How can one small protein satisfy a surface that mixes oily side chains with charges and exposed backbone? This site on adenosylcobinamide kinase presents aromatic rings, several arginines and a glycine-rich loop, and any polar group that a binder buries there needs a partner to replace water.

Target sequence: MRRIILITGGARSGKSTYAEKLALSLSPNPVYLATARIWDEEFRKRVIHHQERRGPEWTNIEEDKELSRHSLSGRTVLIDCITLWCTNFFFDLDADTDRSLAAAKAEFDRFTAQDATFIFVTNEIGMGGTSENEIQRKFTDMQGWMNQYVASRADEVILMVSGIATKIKCE

Starting design, a three-helix minibinder of 68 residues: MDKELFESIEESFEEAKKSEEKNFSKFFYIINYLLHILDDYDEPLTEEEEELYKKIIERKKKVMKKSQ

The two are predicted to dock like this:
Amino acid sequence: MRRIILITGGARSGKSTYAEKLALSLSPNPVYLATARIWDEEFRKRVIHHQERRGPEWTNIEEDKELSRHSLSGRTVLIDCITLWCTNFFFDLDADTDRSLAAAKAEFDRFTAQDATFIFVTNEIGMGGTSENEIQRKFTDMQGWMNQYVASRADEVILMVSGIATKIKCE
Amino acid sequence: MDKELFESIEESFEEAKKSEEKNFSKFFYIINYLLHILDDYDEPLTEEEEELYKKIIERKKKVMKKSQ
């Protein structure tokens, strides 16, 4: 049965640790889907080394945009993270907020049509005020609206504050 | 964190700084990735690691201010 969980929080909120523990509680072999874009081989080595520290229980996938190309029915999938995933669309589409958001929404819908448990991690941004930089402001808008879209489709939304998990949406 | 990962973060930060003017999207990608790693690292950061984290944040803020 399909289940969508969104975990959000600020820096040092414990959201990553919480998401990993949640995935392991739901599956003995969860999938870690890294959305960071790999620019060269040295950068890729750093990403792979970081992933290996997570342990052998995890199946690791690197995918910077097209999540739906991966057949994950029946799996528990931790998508780390919406922020980096949005960055990939944003700059590929010349920092056009509307086009980037539309593309990300379409891909989210295709991906989450699968019968799986999806755990999305995102940052709670915009709480610190507005940026004076136009590009940062446009990106903040894209991510904020994408977070709202994901939350609207999620079965649960969990806010992490200082290591404490609070369900702010549940079914 | 292990020394190899910490050194990789330092090297990536230097690469990002070299990219600021010539390849802004590369700067943005690298900085956001480094902050992603450091924002919620699964162990408390040491004093040295915290110093690097603060430098990355400060550099991001400085570069983003220049486009005002």

Every structure and outcome here is computed rather than measured. Each variant is compared with its parent, the best design so far, and all mutations are in the binder.

Does phenylalanine in place of Leu5 make a weaker binder?

Prediction: No, a stronger one. In helix 1, leucine only grazes the target's His50, whereas phenylalanine rests against it. The broad, flat ring probably offers histidine a better packing surface. This variant becomes the parent.

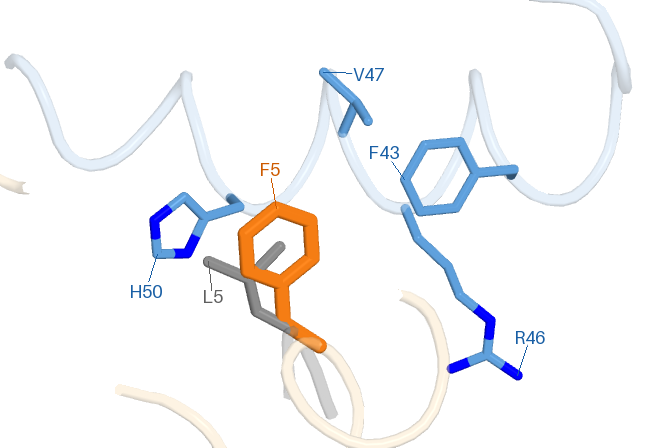
Phenylalanine (new, orange) in place of Leu5 (old, gray), with target Phe43, Arg46, Val47 and His50 (blue). Here and below, any dashes link polar atoms that lie close in one sampled model; the text goes by what most predictions agree on, which may be fewer bonds.

How does binding shift, if at all, with glutamine in place of Ser12?

Prediction: It shifts upward. Serine in helix 1 scarcely reaches target Phe43. Glutamine packs against that ring and hydrogen-bonds to target Asp40, suggesting that its length and amide tip both help. Binder Phe5 also gains contact with target Arg46. The mutation is kept.

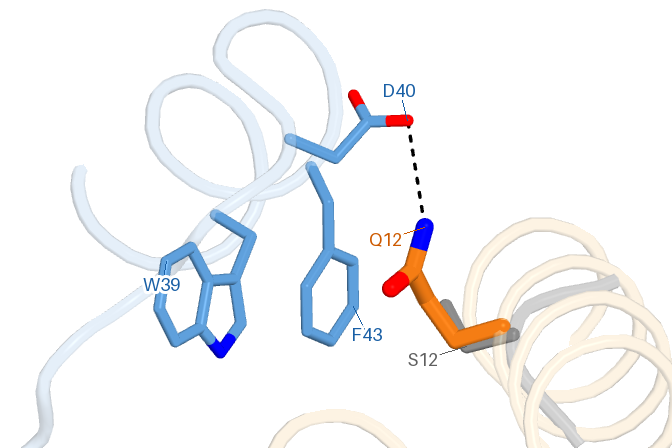
Glutamine in place of Ser12, with target Trp39, Asp40 and Phe43.

Is it bad for binding to put alanine in place of Ser25, glutamate in place of Tyr41 and lysine in place of Ile57?

Prediction: Yes, binding suffers greatly. In the parent, Ser25 touches target Phe91, Tyr41 meets target His50 and hydrogen-bonds to Arg53, and Ile57 has no steady target partner. The variant cannot be placed reliably, so contacts cannot identify a culprit. The parent stays.

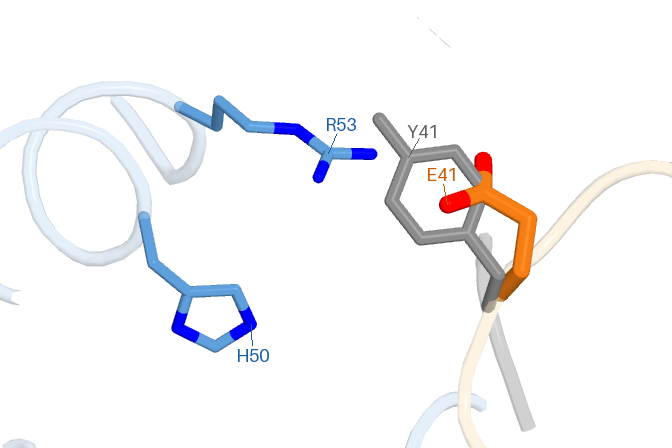
Glutamate in place of Tyr41, with target His50 and Arg53.

What is the effect of lysine in place of Glu11?

Prediction: Strongly negative. In the parent, this helix 1 glutamate has no steady target contact. Lysine forms a salt bridge with target Glu42, but binder Tyr29 loses its packing against target Phe91. A positive charge near the target's Arg46 may cost more than the new bridge returns. Glu11 stays.

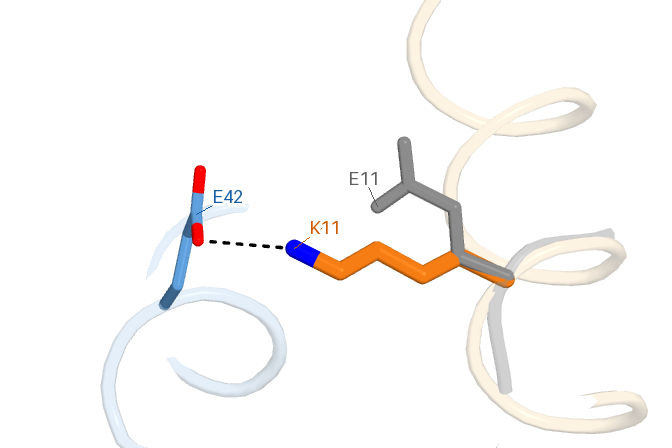
Lysine in place of Glu11, with target Glu42.

Does proline in place of Asp42 weaken binding?

Prediction: No, it is about equivalent. This loop position trades a salt bridge with target Arg53 for packing against it, and binder Tyr41 and Glu43 lose their polar links to that arginine. Those links apparently add little, perhaps because water competes for them. The parent is retained.

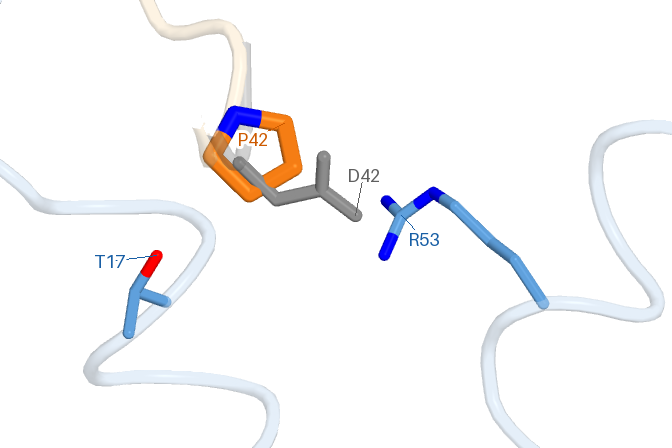
Proline in place of Asp42, with target Thr17 and Arg53.

How does binding respond to methionine in place of Gln12, asparagine in place of Asp40 and phenylalanine in place of Tyr53?

Prediction: It falls sharply. The binder shifts, and Met12 lies against target Phe43, Arg46 and His50 without glutamine's hydrogen bond. Asn40 holds target Ser16 but loses aspartate's bonds to the backbone of Gly14, Lys15 and Ser16, the kind of loop that suits an anion. Phe53 loses tyrosine's contact with target Arg12. Any of these losses could matter, and the variant is dropped.

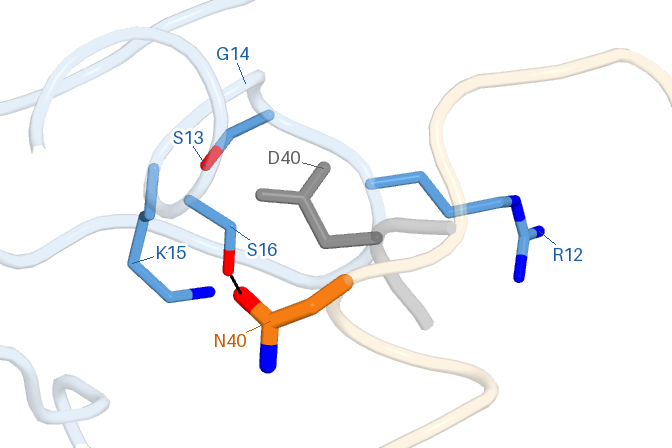
Asparagine in place of Asp40, with target residues Arg12 through Ser16.

Is glutamine in place of Tyr29 bad news for binding?

Prediction: No, it is neutral news. Tyrosine in helix 2 hydrogen-bonds to target Arg37 and lies against Trp39, Thr87, Asn88 and Phe91. Glutamine gives up Arg37 but hydrogen-bonds to Thr87 and Asn88, which plausibly offsets the missing ring. The parent is unchanged.

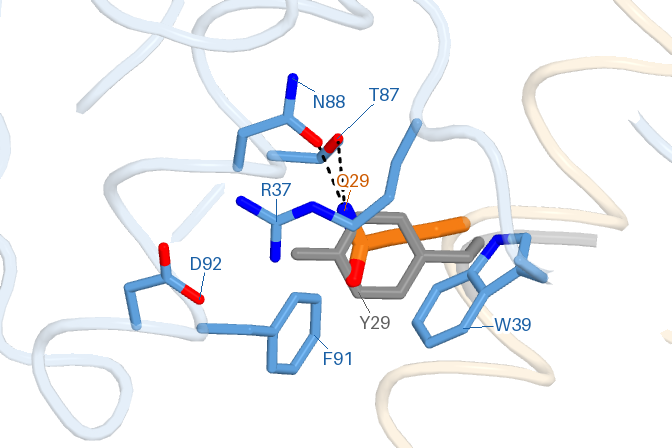
Glutamine in place of Tyr29, with target Arg37, Trp39, Thr87, Asn88 and Phe91.

What is the effect of leucine in place of Asp42, glutamine in place of Lys60 and isoleucine in place of Gln68?

Prediction: Strongly negative. In the parent, these positions respectively form a salt bridge with the target's Arg53, brush its Gln136 and rest on its Ile135. No dependable complex emerges for the variant, leaving the cause unresolved. None of the mutations is kept.

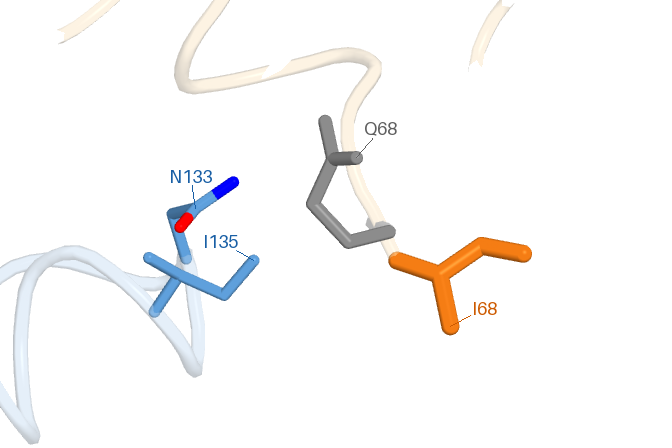
Isoleucine in place of Gln68, with target Asn133 and Ile135.

Does tyrosine in place of Phe5 make a weaker binder?

Prediction: Yes, a much weaker one. Phenylalanine contacts target Arg46, Val47 and His50, while tyrosine keeps only Arg46. Binder Tyr33 also loses target Ile38 and Val47. The added hydroxyl probably fits poorly or is costly to bury here, so Phe5 stays.

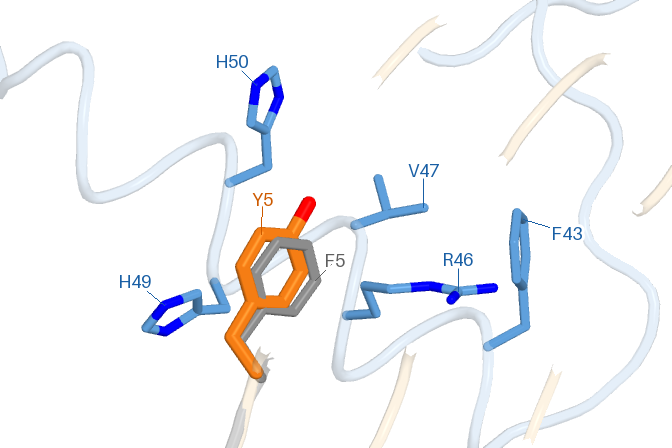
Tyrosine in place of Phe5, with target Arg46, Val47 and His50.

How does binding shift, if at all, with alanine in place of Ser25 and glutamate in place of Asp39?

Prediction: It hardly shifts. Both helix 2 positions keep their partners: residue 25 touches target Phe91, and residue 39 touches target Ala11 and bonds backbone to backbone with Arg12. Such contacts seem not to require the original side chains. The parent stands.

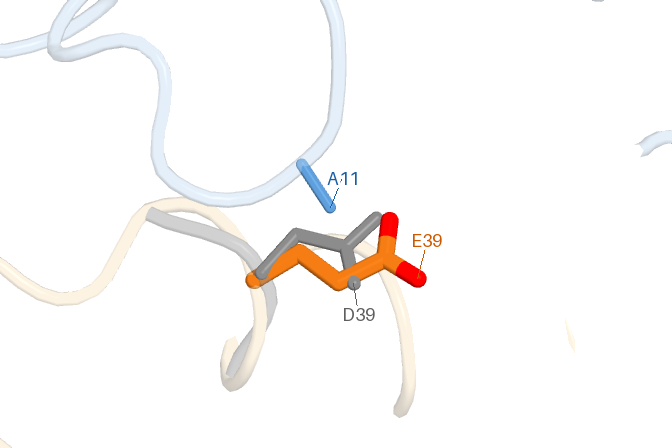
Glutamate in place of Asp39, with target Ala11.

Is it bad for binding to put glutamine in place of Tyr29, glutamate in place of Asp39 and leucine in place of Met64?

Prediction: No, binding rises. Gln29 again exchanges target Arg37 for hydrogen bonds to Thr87 and Asn88, and Glu39 preserves aspartate's contacts. In helix 3, Leu64 packs against target Asn133 and Gln136 as methionine does, but loses a backbone bond to Ser131. The binder repositions, and its Glu11 pairs with target Arg46. The gain may come from leucine or from the combination, since leucine is not tested alone. All three mutations are carried forward.

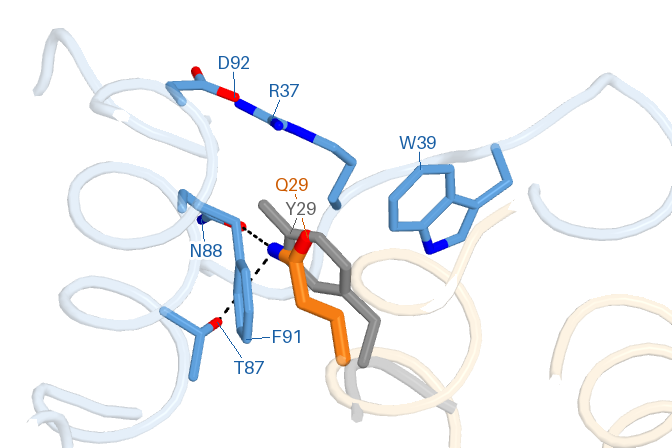
Glutamine in place of Tyr29, with target Trp39, Thr87, Asn88 and Phe91.

What is the effect of leucine in place of Tyr33?

Prediction: Neutral. From helix 2, tyrosine covers target Ala36, Phe43 and Leu84, while leucine covers Ala36 and Ile38. This nonpolar patch seems to accept either shape. Tyr33 remains.

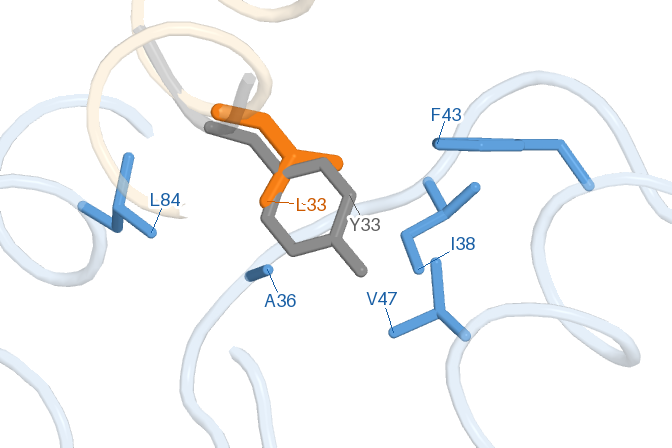
Leucine in place of Tyr33, with target Ala36, Ile38, Phe43 and Leu84.

Does isoleucine in place of Gln68 weaken binding?

Prediction: No, it is about equivalent. The terminal residue loses contact with target Asn133, and binder Ser67 loses its hydrogen bond there. Chain ends are often mobile, which may make these contacts cheap to lose. The mutation is not adopted.

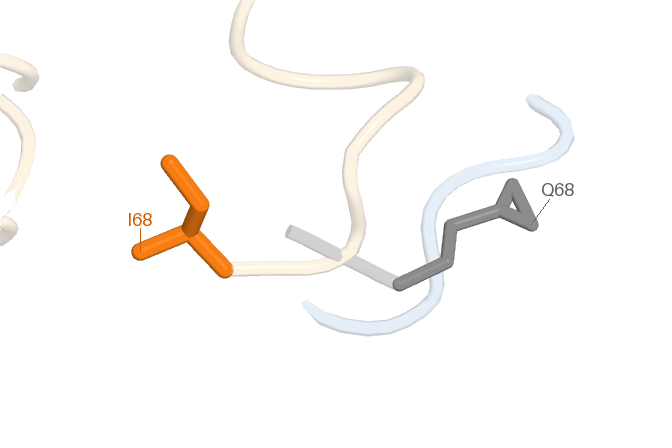
Isoleucine in place of Gln68, with the parent laid onto the variant's pose and no target residue near enough to draw.

How does binding respond to alanine in place of Ser8 and methionine in place of Asn32?

Prediction: It moves upward. In helix 1, Ala8 keeps serine's contact with target Arg46 and adds Phe43. In helix 2, Asn32 skims target Leu84, while methionine also brushes Thr83 and Phe139. Both mutations put less polar groups beside hydrophobic surface, a plausible benefit that cannot be assigned to either alone. Both enter the parent.

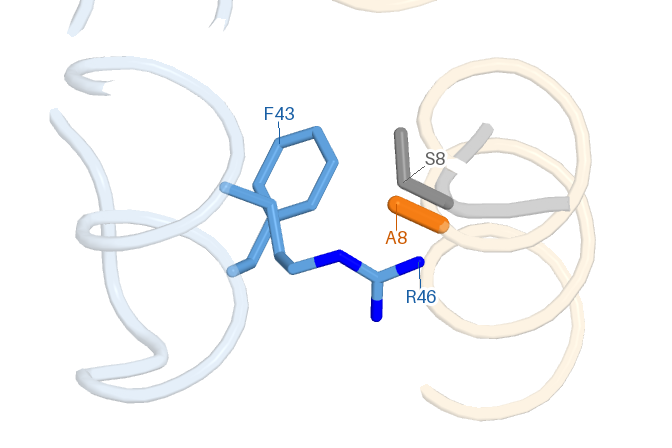
Alanine in place of Ser8, with target Phe43 and Arg46.

Are valine in place of Lys26 and leucine in place of Gln29 bad news for binding?

Prediction: Yes, binding suffers severely. The parent's Lys26 leans on target Trp39, and its Gln29 hydrogen-bonds to target Thr87 and Asn88. Leucine's side chain cannot make those bonds, but with paired mutations and no trustworthy bound structure, that explanation is tentative. Neither is kept.

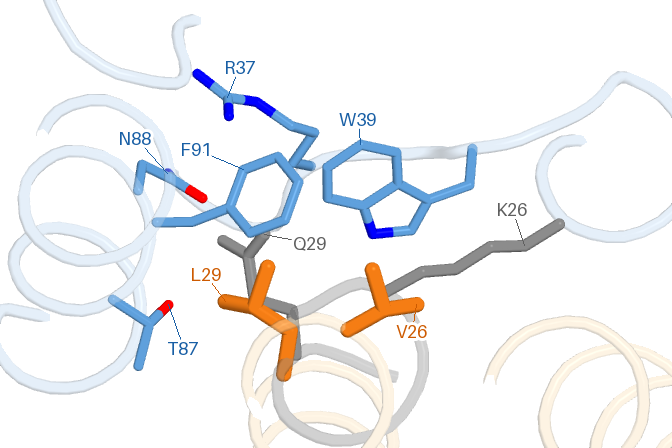
Leucine in place of Gln29 and valine in place of Lys26, with target Trp39, Thr87, Asn88 and Phe91.

What is the effect of glutamine in place of Asp2 and phenylalanine in place of Ala8?

Prediction: Neutral. Gln2 still touches target Arg53 but forfeits the salt bridge. Phe8 keeps target Phe43 and Arg46 and adds Val47, which binder Phe5 loses, so packing may simply be redistributed. The parent stays.

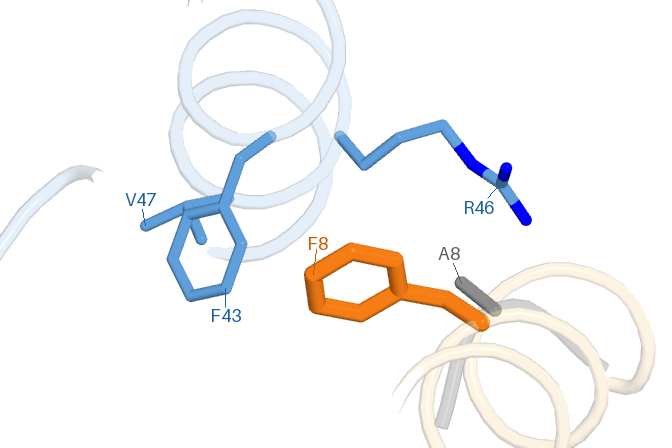
Phenylalanine in place of Ala8, with target Phe43, Arg46 and Val47.

Do leucine in place of Asp2, aspartate in place of Glu11 and leucine in place of Asp40 make a weaker binder?

Prediction: Yes, a far weaker one. The parent's acids form salt bridges with target Arg53, Arg46 and Lys15, respectively. The leucines remove charge and aspartate shortens reach, which may undo that pairing, although the variant's placement is too uncertain to tell. It is discarded.

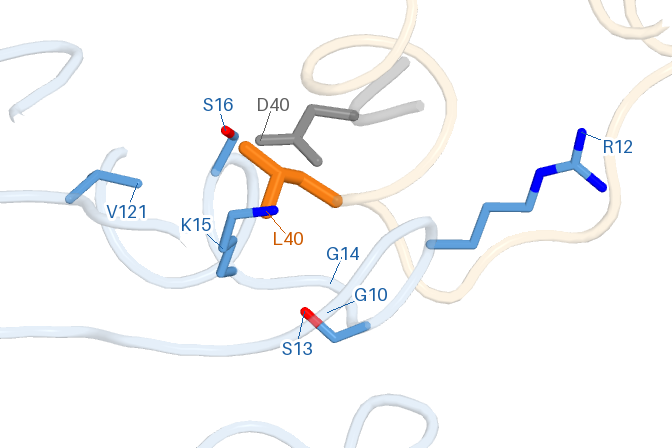
Leucine in place of Asp40, laid onto the parent's pose, with target Gly14, Lys15 and Ser16.

How does binding shift, if at all, with leucine in place of Glu4?

Prediction: It stays about level. In helix 1, Glu4 hydrogen-bonds through its backbone to target Arg46. Leucine only skims that arginine, but binder Phe5 now packs against it, perhaps compensating. Glu4 is retained.

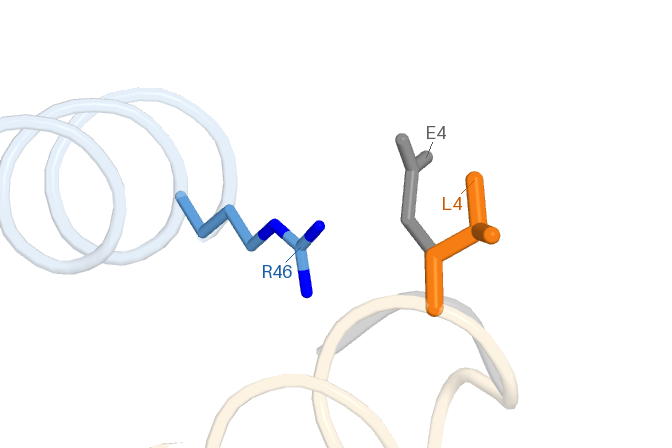
Leucine in place of Glu4, with target Arg46.

Is it bad for binding to put isoleucine in place of Gln12, glutamine in place of Leu45 and glutamine in place of Leu64?

Prediction: Yes, binding drops steeply. Ile12 loses glutamine's contact with target Phe43, and Gln64 keeps target Gln136 but lets go of Asn133. Loop residue 45 grazes target Arg12 either way. Lost packing from helices 1 and 3 is a possible cause, though no single mutation can be blamed. The parent stands.

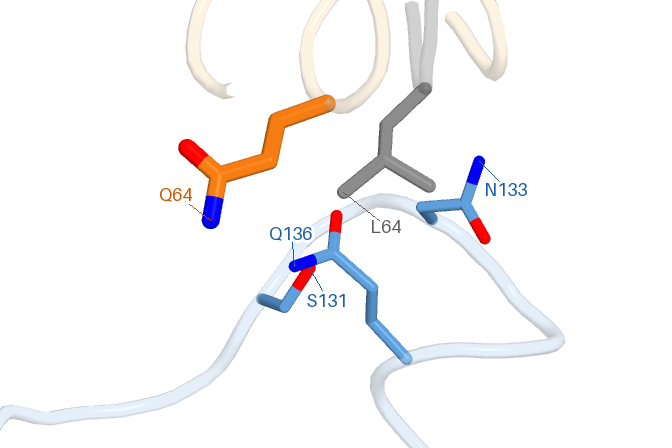
Glutamine in place of Leu64, with target Ser131, Asn133 and Gln136.

The best design overall carries Phe5, Ala8, Gln12, Gln29, Met32, Glu39 and Leu64. It is predicted to bind far better than the starting design, with a confidently modelled interface.

Final sequence: MDKEFFEAIEEQFEEAKKSEEKNFSKFFQIIMYLLHILEDYDEPLTEEEEELYKKIIERKKKVLKKSQ

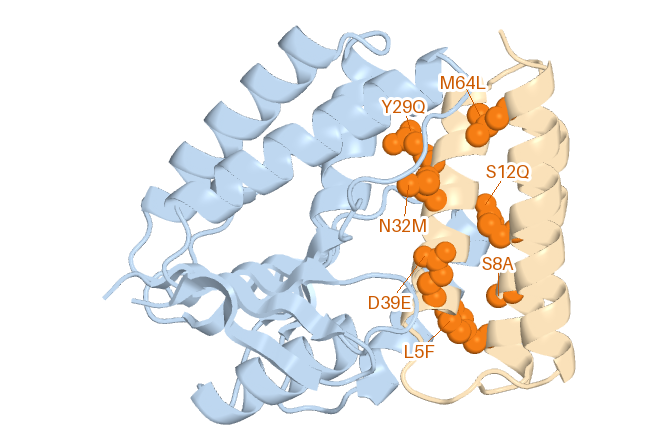
The final complex, with the target pale blue, the binder pale orange and side chains that differ from the start as orange spheres.

The predictions favor a binder that covers the target's hydrophobic patches while pairing the polar groups around them. On helix 1, that means phenylalanine at position 5 against target Val47 and His50, and glutamine at 12 against Phe43. Position 8 accepts nonpolar side chains of quite different sizes.

On helix 2, the favored design sets Phe24 and Phe28 against target Phe91 and bonds His36 to target Asp80, although these positions are untested. Position 29 suits a side chain that both packs and hydrogen-bonds, as glutamine or tyrosine does, and position 33 accepts tyrosine or leucine. Met32, and Leu64 on helix 3, are supported only in combinations. Binder Glu11, Asp40 and Glu50 supply negative charges for target Arg46, Lys15 and Arg12.

The predictions most clearly disfavor tyrosine at 5 and lysine at 11. With less certainty, because other mutations accompany them, they also argue against losing the binder's Asp40 carboxylate or placing purely nonpolar side chains at 12 and 29.